# Binding the acidic face of a phage gp6-like head-tail connector protein

A leucine lies exposed on a β-strand of this bacterial phage gp6-like head-tail connector protein, with aspartates and glutamates scattered around it. It marks the centre of the site addressed here by a 79-residue helical minibinder. All structures and binding outcomes below come from computation, not from experiments.

Target sequence: MITLADAKAHLRVEDSAEDTLISGYIDAATEHIEGRVGWRLREPTELTWRLYSNGSDQLWLHQPIGADDVLEVRDSSGDEVDAGDYVSRGYYLLRTDGYRWPLGHAFEVDVVAGYVAGSGRSDLMQACRIIVADLYEQRQDLAQTMAGEGIQPLGQVDRILSRYERVRV

Starting binder: RREEVKKAIDEVVAYLRENFADEFEEKDFERALRRSVKLLRRMANYYEDPEEFVAFAEDYKKGGARRYFESILERLRRR

Predicted starting complex, target first:
């Protein structure tokens, strides 16, 4: 999510003695944020998503995907949907051929998803820095955190991440 | 960077032609090949170090690319 240099600057760590440890904290923070947000935030990779149409001209994606990162769309029979029949608007594929995505049909969408370290959304990178700092402080002051207050800077993390979570009733 | 990236992509294309072209009608093979090349070119843009892309391309050639082409053959045989 963030670079090692970014994390070290946030922690005010100048030497390399803890580089492997801090990298582990970056990985843990990134995985935590992915679990809360539901996006791939790690390095870009090929993924296939099975998405169900709501019957509109918009097939909603799990996260924003640019047009160059949509590799293929296949219908429920496994047949390719012509790339000329849709365009990515980031959060969804817009049908452009005068038709809608058939209600209740599943589509397989192949994408490249994820972010190069340091290139992601600023709010998610900030959440990552906060979690890394919390993990780093817990390692150094474990006895104090066990005896300390239950409320932590993680409240700001929860405020950031709540904007991405689905509301369940 | 450009020379190593192009060479790595060309090696994946050659591998796929050698191992799959005869099992497909030309149009189906070329479609699947275009999808694989699109993926490789996008991934090349995301690697800063060309040597990391070369390693990705080698792994993809015998892993993900093979699985994708085999999955298409399986679907075509069901028709």
């Amino acid at each position: 999510m963030i670079t090692l240099a970014d994390a070290k600057a946030h922690l005010r760590v100048e030497d390399s003695a803890e580089d492997t440890l801090i990298s582990g904290y970056i990985d843990a923070a990134t995985e935590h944020i992915e679990g809360r947000v539901g996006w791939r935030l790690r390095e870009p990779t090929e993924l296939t998503w099975r998405l169900y149409s709501n019957g509109s001209d918009q097939l909603w994606l799990h996260q924003p995907i640019g047009a160059d990162d949509v590799l293929e769309v296949r219908d429920s029979s496994g047949d390719e949907v012509d790339a000329g029949d849709y365009v990515s608007r980031g959060y969804y594929l817009l049908r452009t051929d005068g038709y809608r995505w058939p209600l209740g049909h599943a589509f397989e969408v192949d994408v490249v998803a994820g972010y190069v370290a340091g290139s992601g959304r600023s709010d998610l990178m900030q959440a990552c820095r906060i979690i890394v700092a919390d993990l780093y402080e817990q390692r150094q002051d474990l006895a104090q955190t066990m005896a300390g207050e239950g409320i932590q800077p993680l409240g700001q993390v929860d405020r950031i991440l709540s904007r991405y979570e689905r509301v369940r009733v | 960077r450009r020379e190593e990236v192009k060479k790595a992509i060309d090696e994946v294309v050659a591998y796929l032609r050698e191992n799959f072209a005869d099992e497909f009608e030309e149009k189906d093979f070329e479609r699947a090949l275009r999808r694989s090349v699109k993926l490789l070119r996008r991934m090349a843009n995301y690697y800063e170090d060309p040597e990391e892309f070369v390693a990705f391309a080698e792994d993809y050639k015998k892993g993900g690319a093979r699985r994708y082409f085999e999955s298409i053959l399986e679907r075509l045989r069901r028709r």

The binder lays its second helix across the target's Leu71, and its third helix reaches Glu72 and the loop around Asp79. Each step mutates the working design, the best one so far, and is compared with it.

## Helix 2 over the target's strands

Does the K38R + Y68F variant hold on to the target more tightly? Seemingly not; its predicted grip stays similar. Like the lysine before it, the binder's Arg38 hydrogen bonds to the backbone of the target's Val70 and rests against Leu71. Phe68, lacking a hydroxyl, gives up the hydrogen bond to the target's Glu72 and only grazes Asp110. Meanwhile the binder's Arg31 gains a hydrogen bond to the target's Gly78 backbone but nears the positive Arg74. Gains and losses may cancel, and the working design is unchanged.

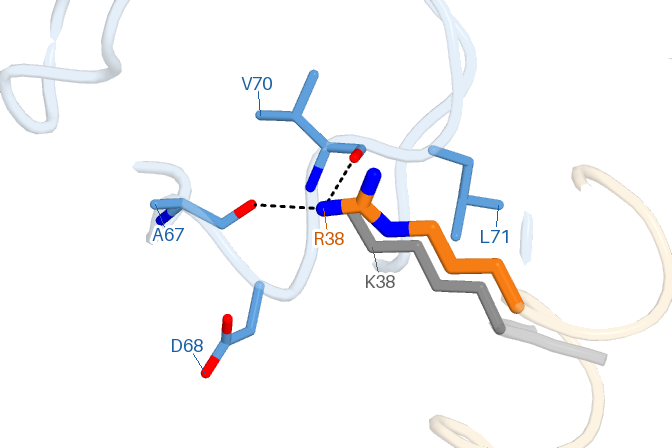
K38R beside the target's Asp68, Val70 and Leu71, with the old side chain in gray, the new one in orange and target residues in blue. In every panel, a dashed line is a polar contact in that particular model; the description keeps to bonds found in a majority of the models.

Does Y46W make this binder a better binder? No, it is predicted to be a far worse one. The binder's Tyr46 lies against the target's Pro44, Val112 and Val116 while hydrogen bonding to Asp69. With tryptophan, no reliable binding arrangement emerges. The larger ring may fit poorly or fail to reach Asp69 as the hydroxyl does, so tyrosine stays.

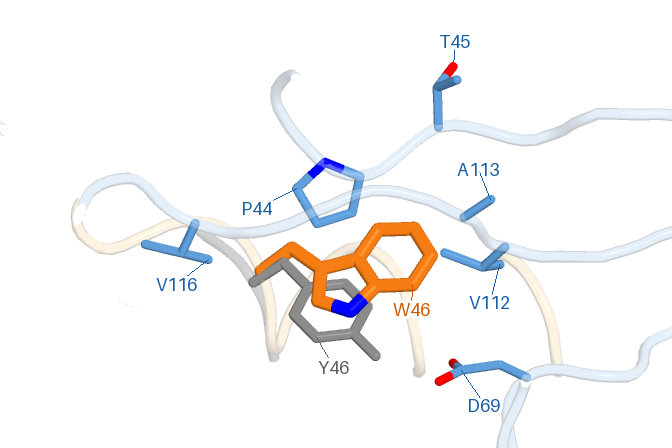
Y46W laid onto the earlier design's pose, near the target's Pro44, Asp69, Val112 and Val116.

Does R42F do anything to binding at all? Yes, it is predicted to weaken it greatly. The binder's Arg42 forms a salt bridge with the target's Asp69 and lies along Asp68, hydrogen bonding to its backbone. Phenylalanine can make neither polar link, and the complex becomes uncertain. A bulky, uncharged ring probably suits this pair of acids badly, and it is dropped.

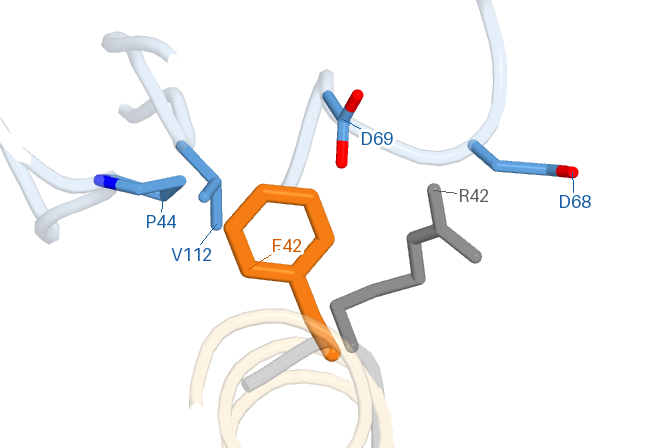
R42F overlaid on the earlier pose, with the target's Pro44, Asp68, Asp69 and Val112.

How would binding shift if the binder took on R35M? It would likely weaken sharply, according to the prediction. The binder's Arg35 stretches over the target's Leu71 and Glu72 to form salt bridges with Glu46 and Asp110. Methionine is long but uncharged, and the variant finds no dependable placement. Those salt bridges appear to be worth much more than any repulsion from the target's nearby Arg74, so arginine remains.

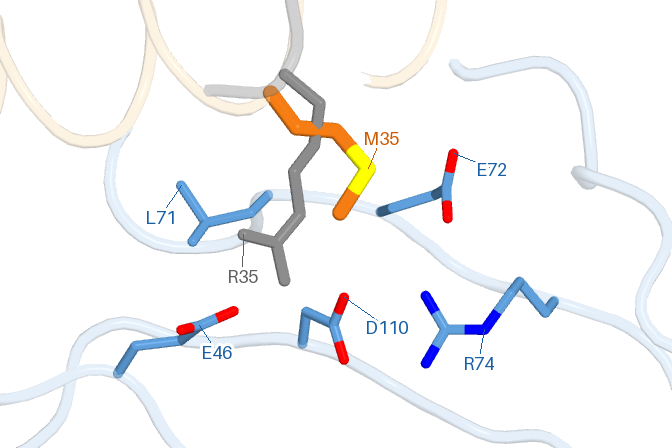
R35M among the target's Glu46, Leu71, Glu72, Arg74 and Asp110.

What's the binding outcome of R35Q + L39K + R42V? A large predicted reduction. The binder loses the charges of Arg35 and Arg42, while lysine replaces the leucine that touches the target's Glu46 and Leu71. Lysine might in principle pair with Glu46, but no convincing complex forms. Losing Arg35 could be enough, given the previous step, although the effects cannot be separated. None is kept.

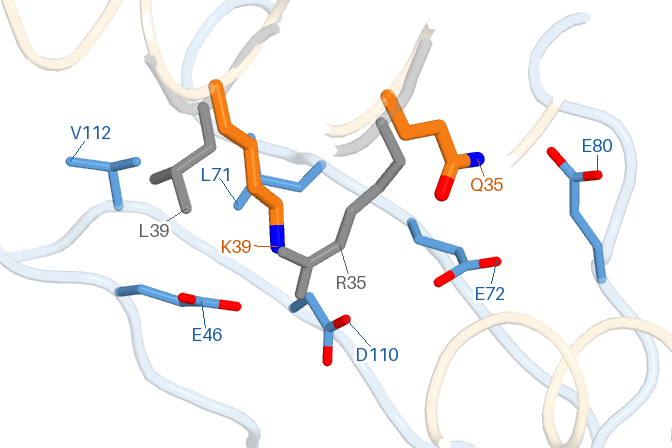
R35Q and L39K placed on the earlier pose, near the target's Glu46, Leu71, Glu72 and Asp110.

Does the K38H + L39I variant grip the target more tightly? Seemingly not; its modelled grip loosens greatly, and its position is unclear. Both of the original binder residues touch the target's Leu71. Histidine, shorter than lysine and mostly neutral, may miss the Val70 backbone, while isoleucine branches close to the helix and may cover Leu71 less well. Either could be responsible, and both are discarded.

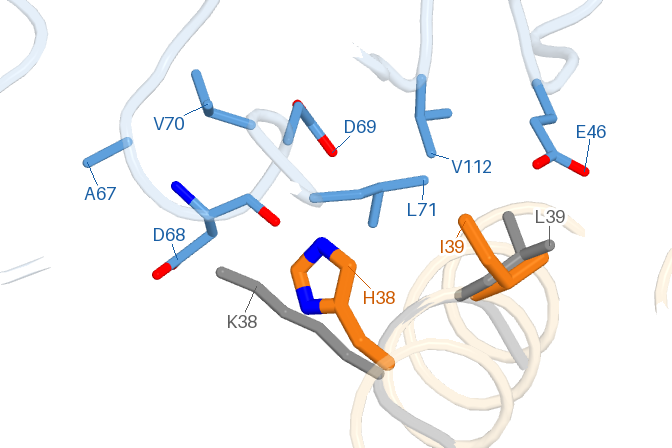
K38H and L39I superimposed on the earlier pose, beside the target's Glu46, Val70, Leu71 and Val112.

Does L39F make this a better binder? Yes, the prediction says it does. The binder's Phe39 keeps leucine's contacts with the target's Glu46 and Leu71 and extends to Val112, which the binder's Tyr46 stops touching. The broad ring plausibly covers more of the nonpolar patch between the acids. L39F joins the working design.

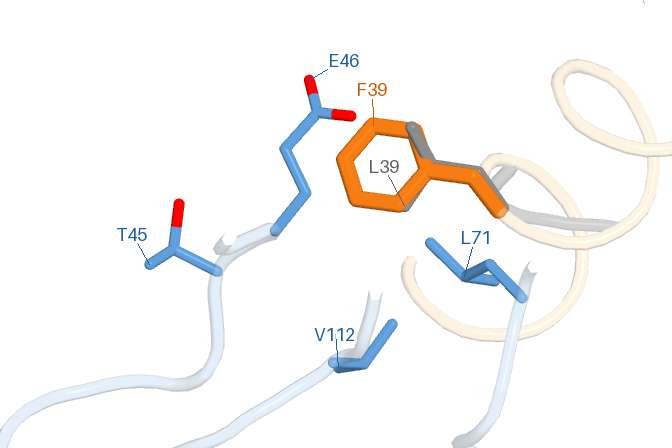
L39F against the target's Thr45, Glu46, Leu71 and Val112.

## Helix 2 and the rim of the site

Does R31Y + F39W affect binding at all? Yes, it weakens predicted binding severely. In the working design, the binder's Arg31 pairs with the target's Glu72, hydrogen bonds to the Gly78 backbone and touches Glu80. Tyrosine removes that charge, and tryptophan may be too large for the space Phe39 fills over Leu71 and Val112. With no trustworthy complex, the cause is unresolved, and neither is retained.

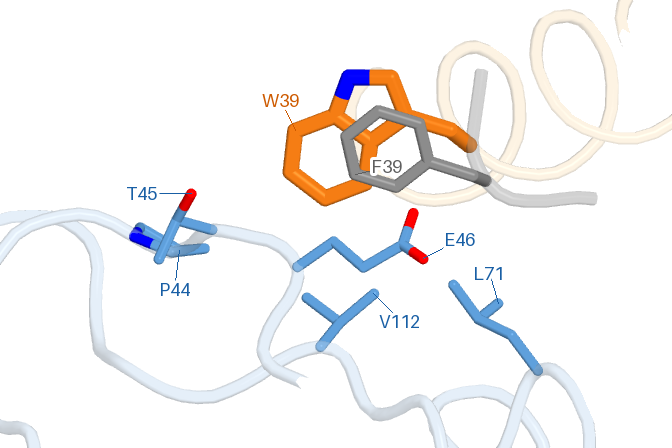
F39W near the target's Pro44, Glu46, Leu71 and Val112.

How would binding change with R34K + S36F + E48S? It would be expected to fall steeply. Of these binder residues, only Arg34 has a steady target contact, a salt bridge with Glu80, and lysine preserves its charge. Even so, the variant has no well-defined docking position. The contacts do not explain this well, though phenylalanine in place of a small serine might disturb the binder's own fold. The set is left behind.

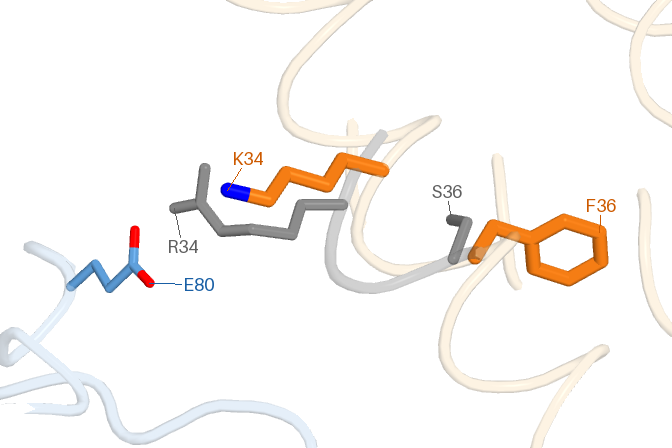
R34K and S36F, with the target's Glu80.

What comes of R34Y + Y46M? A large reduction in computed binding. Tyrosine at binder position 34 cannot form the salt bridge with the target's Glu80. Methionine at 46 could be compatible with the target's Pro44 and Val116, which Tyr46 touches here, but has little to offer the neighbouring Asp69. No clear complex emerges to show which matters more, and the working design stands.

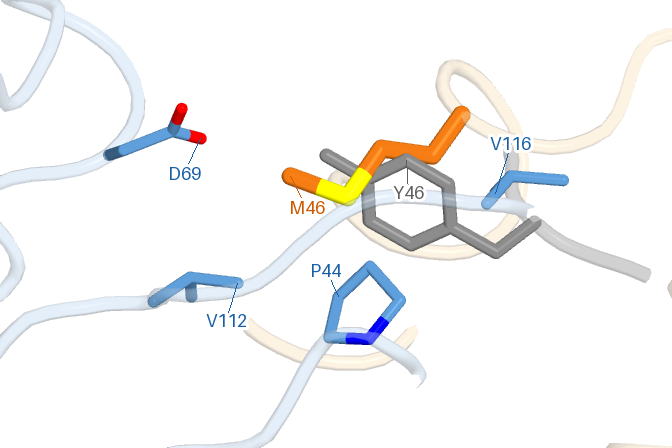
Y46M beside the target's Pro44, Asp69, Val112 and Val116.

Does the K38W + R79Y variant hold the target more tightly? Seemingly not; its predicted hold is far looser, with no settled orientation. The binder's Lys38 reaches the target's Val70 backbone, and its terminal Arg79 pairs with Asp79 and hydrogen bonds to the Ser77 backbone. Replacing both flexible, positive side chains with rings probably sacrifices these links and some attraction to the acidic surface. Neither mutation goes forward.

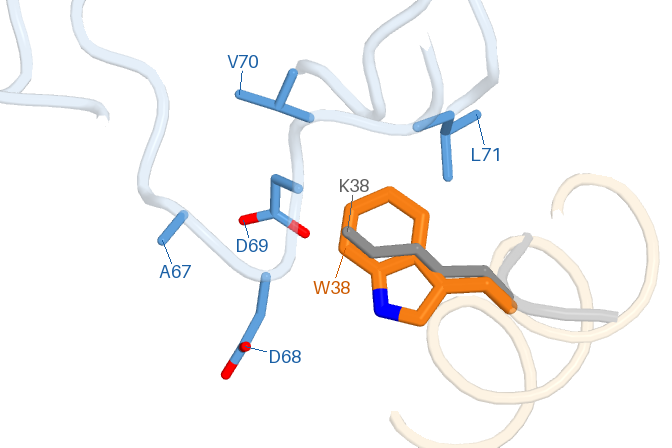
K38W set onto the earlier pose, near the target's Asp68, Asp69, Val70 and Leu71.

## Helix 3, the loops and the Asp69 corner

Does E52R + F56I make for a better binder? Yes, by prediction it does. Neither position, both on the binder's third helix, steadily touches the target before or after, although the binder's Tyr46 now also rests against the target's Asp69 and Val112. Swapping a negative charge for a positive one may suit the acidic target, and isoleucine may adjust how the helices sit together. The contacts leave the cause open, and both mutations enter the working design.

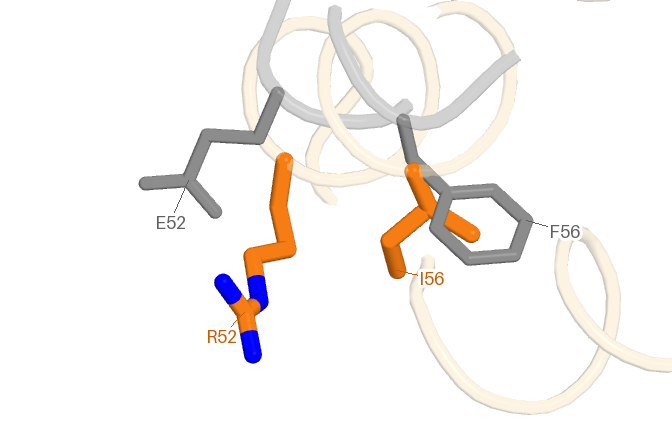
E52R and F56I, with no target residue close enough to be drawn.

Does Y46H + R75L + R79H do anything to binding? Yes, it weakens it in the model. The binder's His46 still touches the target's Pro44 and Val116 but loses Val112 and the hydrogen bond to Asp69. Leu75 stays against the target's Gly78 and removes a like-charge encounter with Arg74, while His79 touches Ser77 without arginine's backbone hydrogen bond.

Elsewhere, the binder's Arg31 switches its salt bridge from Glu80 to Glu72 and bonds to the Gly78 backbone, and its Arg35 nears the target's Arg74. The lost bonds and positive charge may outweigh the gains, and the set is not adopted.

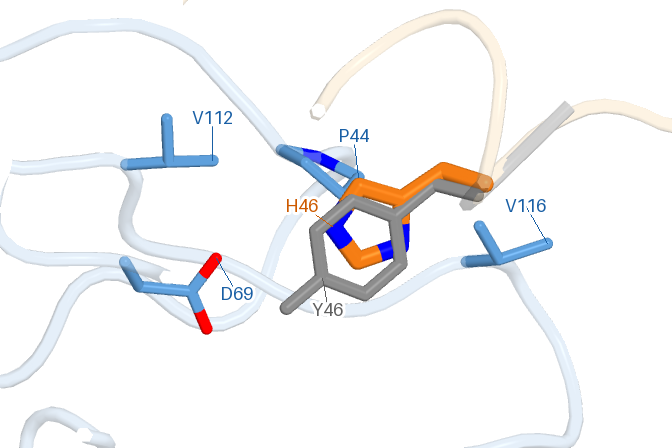
Y46H with the target's Pro44, Asp69, Val112 and Val116.

How would binding shift with F24L? It would probably not shift, going by the prediction. Position 24 lies in a binder loop, and neither phenylalanine nor leucine makes a lasting target contact. This hydrophobic swap away from the interface seems tolerated, and the working design keeps Phe24.

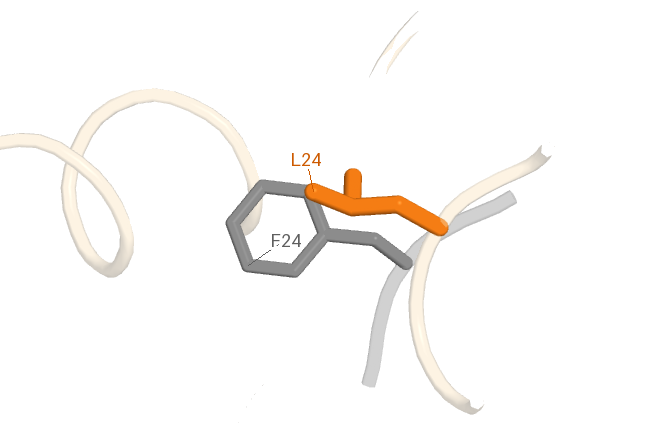
F24L, with no target residue near enough to be shown.

What's the binding outcome of R1S + R42V + Y46K? A predicted improvement. Binder position 1 stays clear of the target. Val42 gives up arginine's links to the target's Asp68 and Asp69 and touches Val112 instead. Lys46 keeps tyrosine's contacts with Pro44 and Val112 and forms a salt bridge with Asp69, while the binder's Tyr47 picks up the Val116 contact.

Positions 42 and 46 appear to trade jobs, with lysine supplying the charge and valine meeting the nonpolar patch. That could explain why R42V fares differently here than in the earlier combination, which lacked Lys46 and also removed Arg35. No mutation is tested alone, and all three are carried forward.

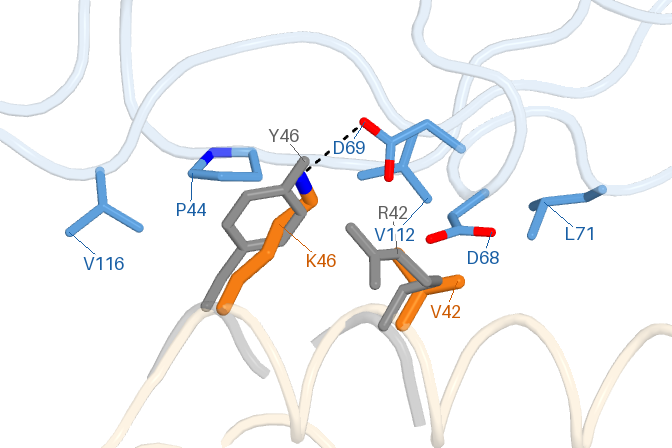
Y46K and R42V among the target's Pro44, Asp68, Asp69, Val112 and Val116.

## The whole interface

The best design carries R1S + L39F + R42V + Y46K + E52R + F56I. It is predicted to bind far better than the starting binder, with a confidently modelled interface. In this complex, the binder's Arg52 also forms a salt bridge with the target's Glu43, a contact not seen when the mutation first appears.

Final binder: SREEVKKAIDEVVAYLRENFADEFEEKDFERALRRSVKFLRVMANKYEDPERFVAIAEDYKKGGARRYFESILERLRRR

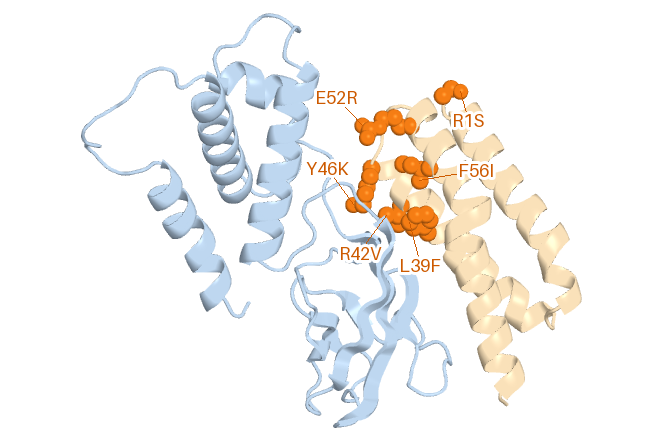
The whole final complex, with the target in pale blue, the binder in pale orange and side chains that differ from the start as orange spheres.

What does this target want from a binder? The predictions favor a nonpolar centre bordered by long, positive side chains. At the centre, phenylalanine at binder position 39 covers the target's Leu71 and Val112, and arginine at 35 reaches Glu46 and Asp110. Position 38 accepts lysine, and apparently arginine, for the Val70 backbone. The target's Asp69 seems to want a positive partner, either Arg42 alongside Tyr46 or, in the best design, Lys46 alongside Val42. At the rim, binder arginines 31, 34, 52 and 79 meet the target's Glu72, Glu80, Glu43 and Asp79, although none is tested alone.

The predictions argue against removing the charge at 35, or placing phenylalanine at 42 or tryptophan at 46. With less certainty, since these come only in combinations, they also disfavor rings in place of the positive residues at 31, 34, 38 and 79, and isoleucine, lysine or tryptophan at 39.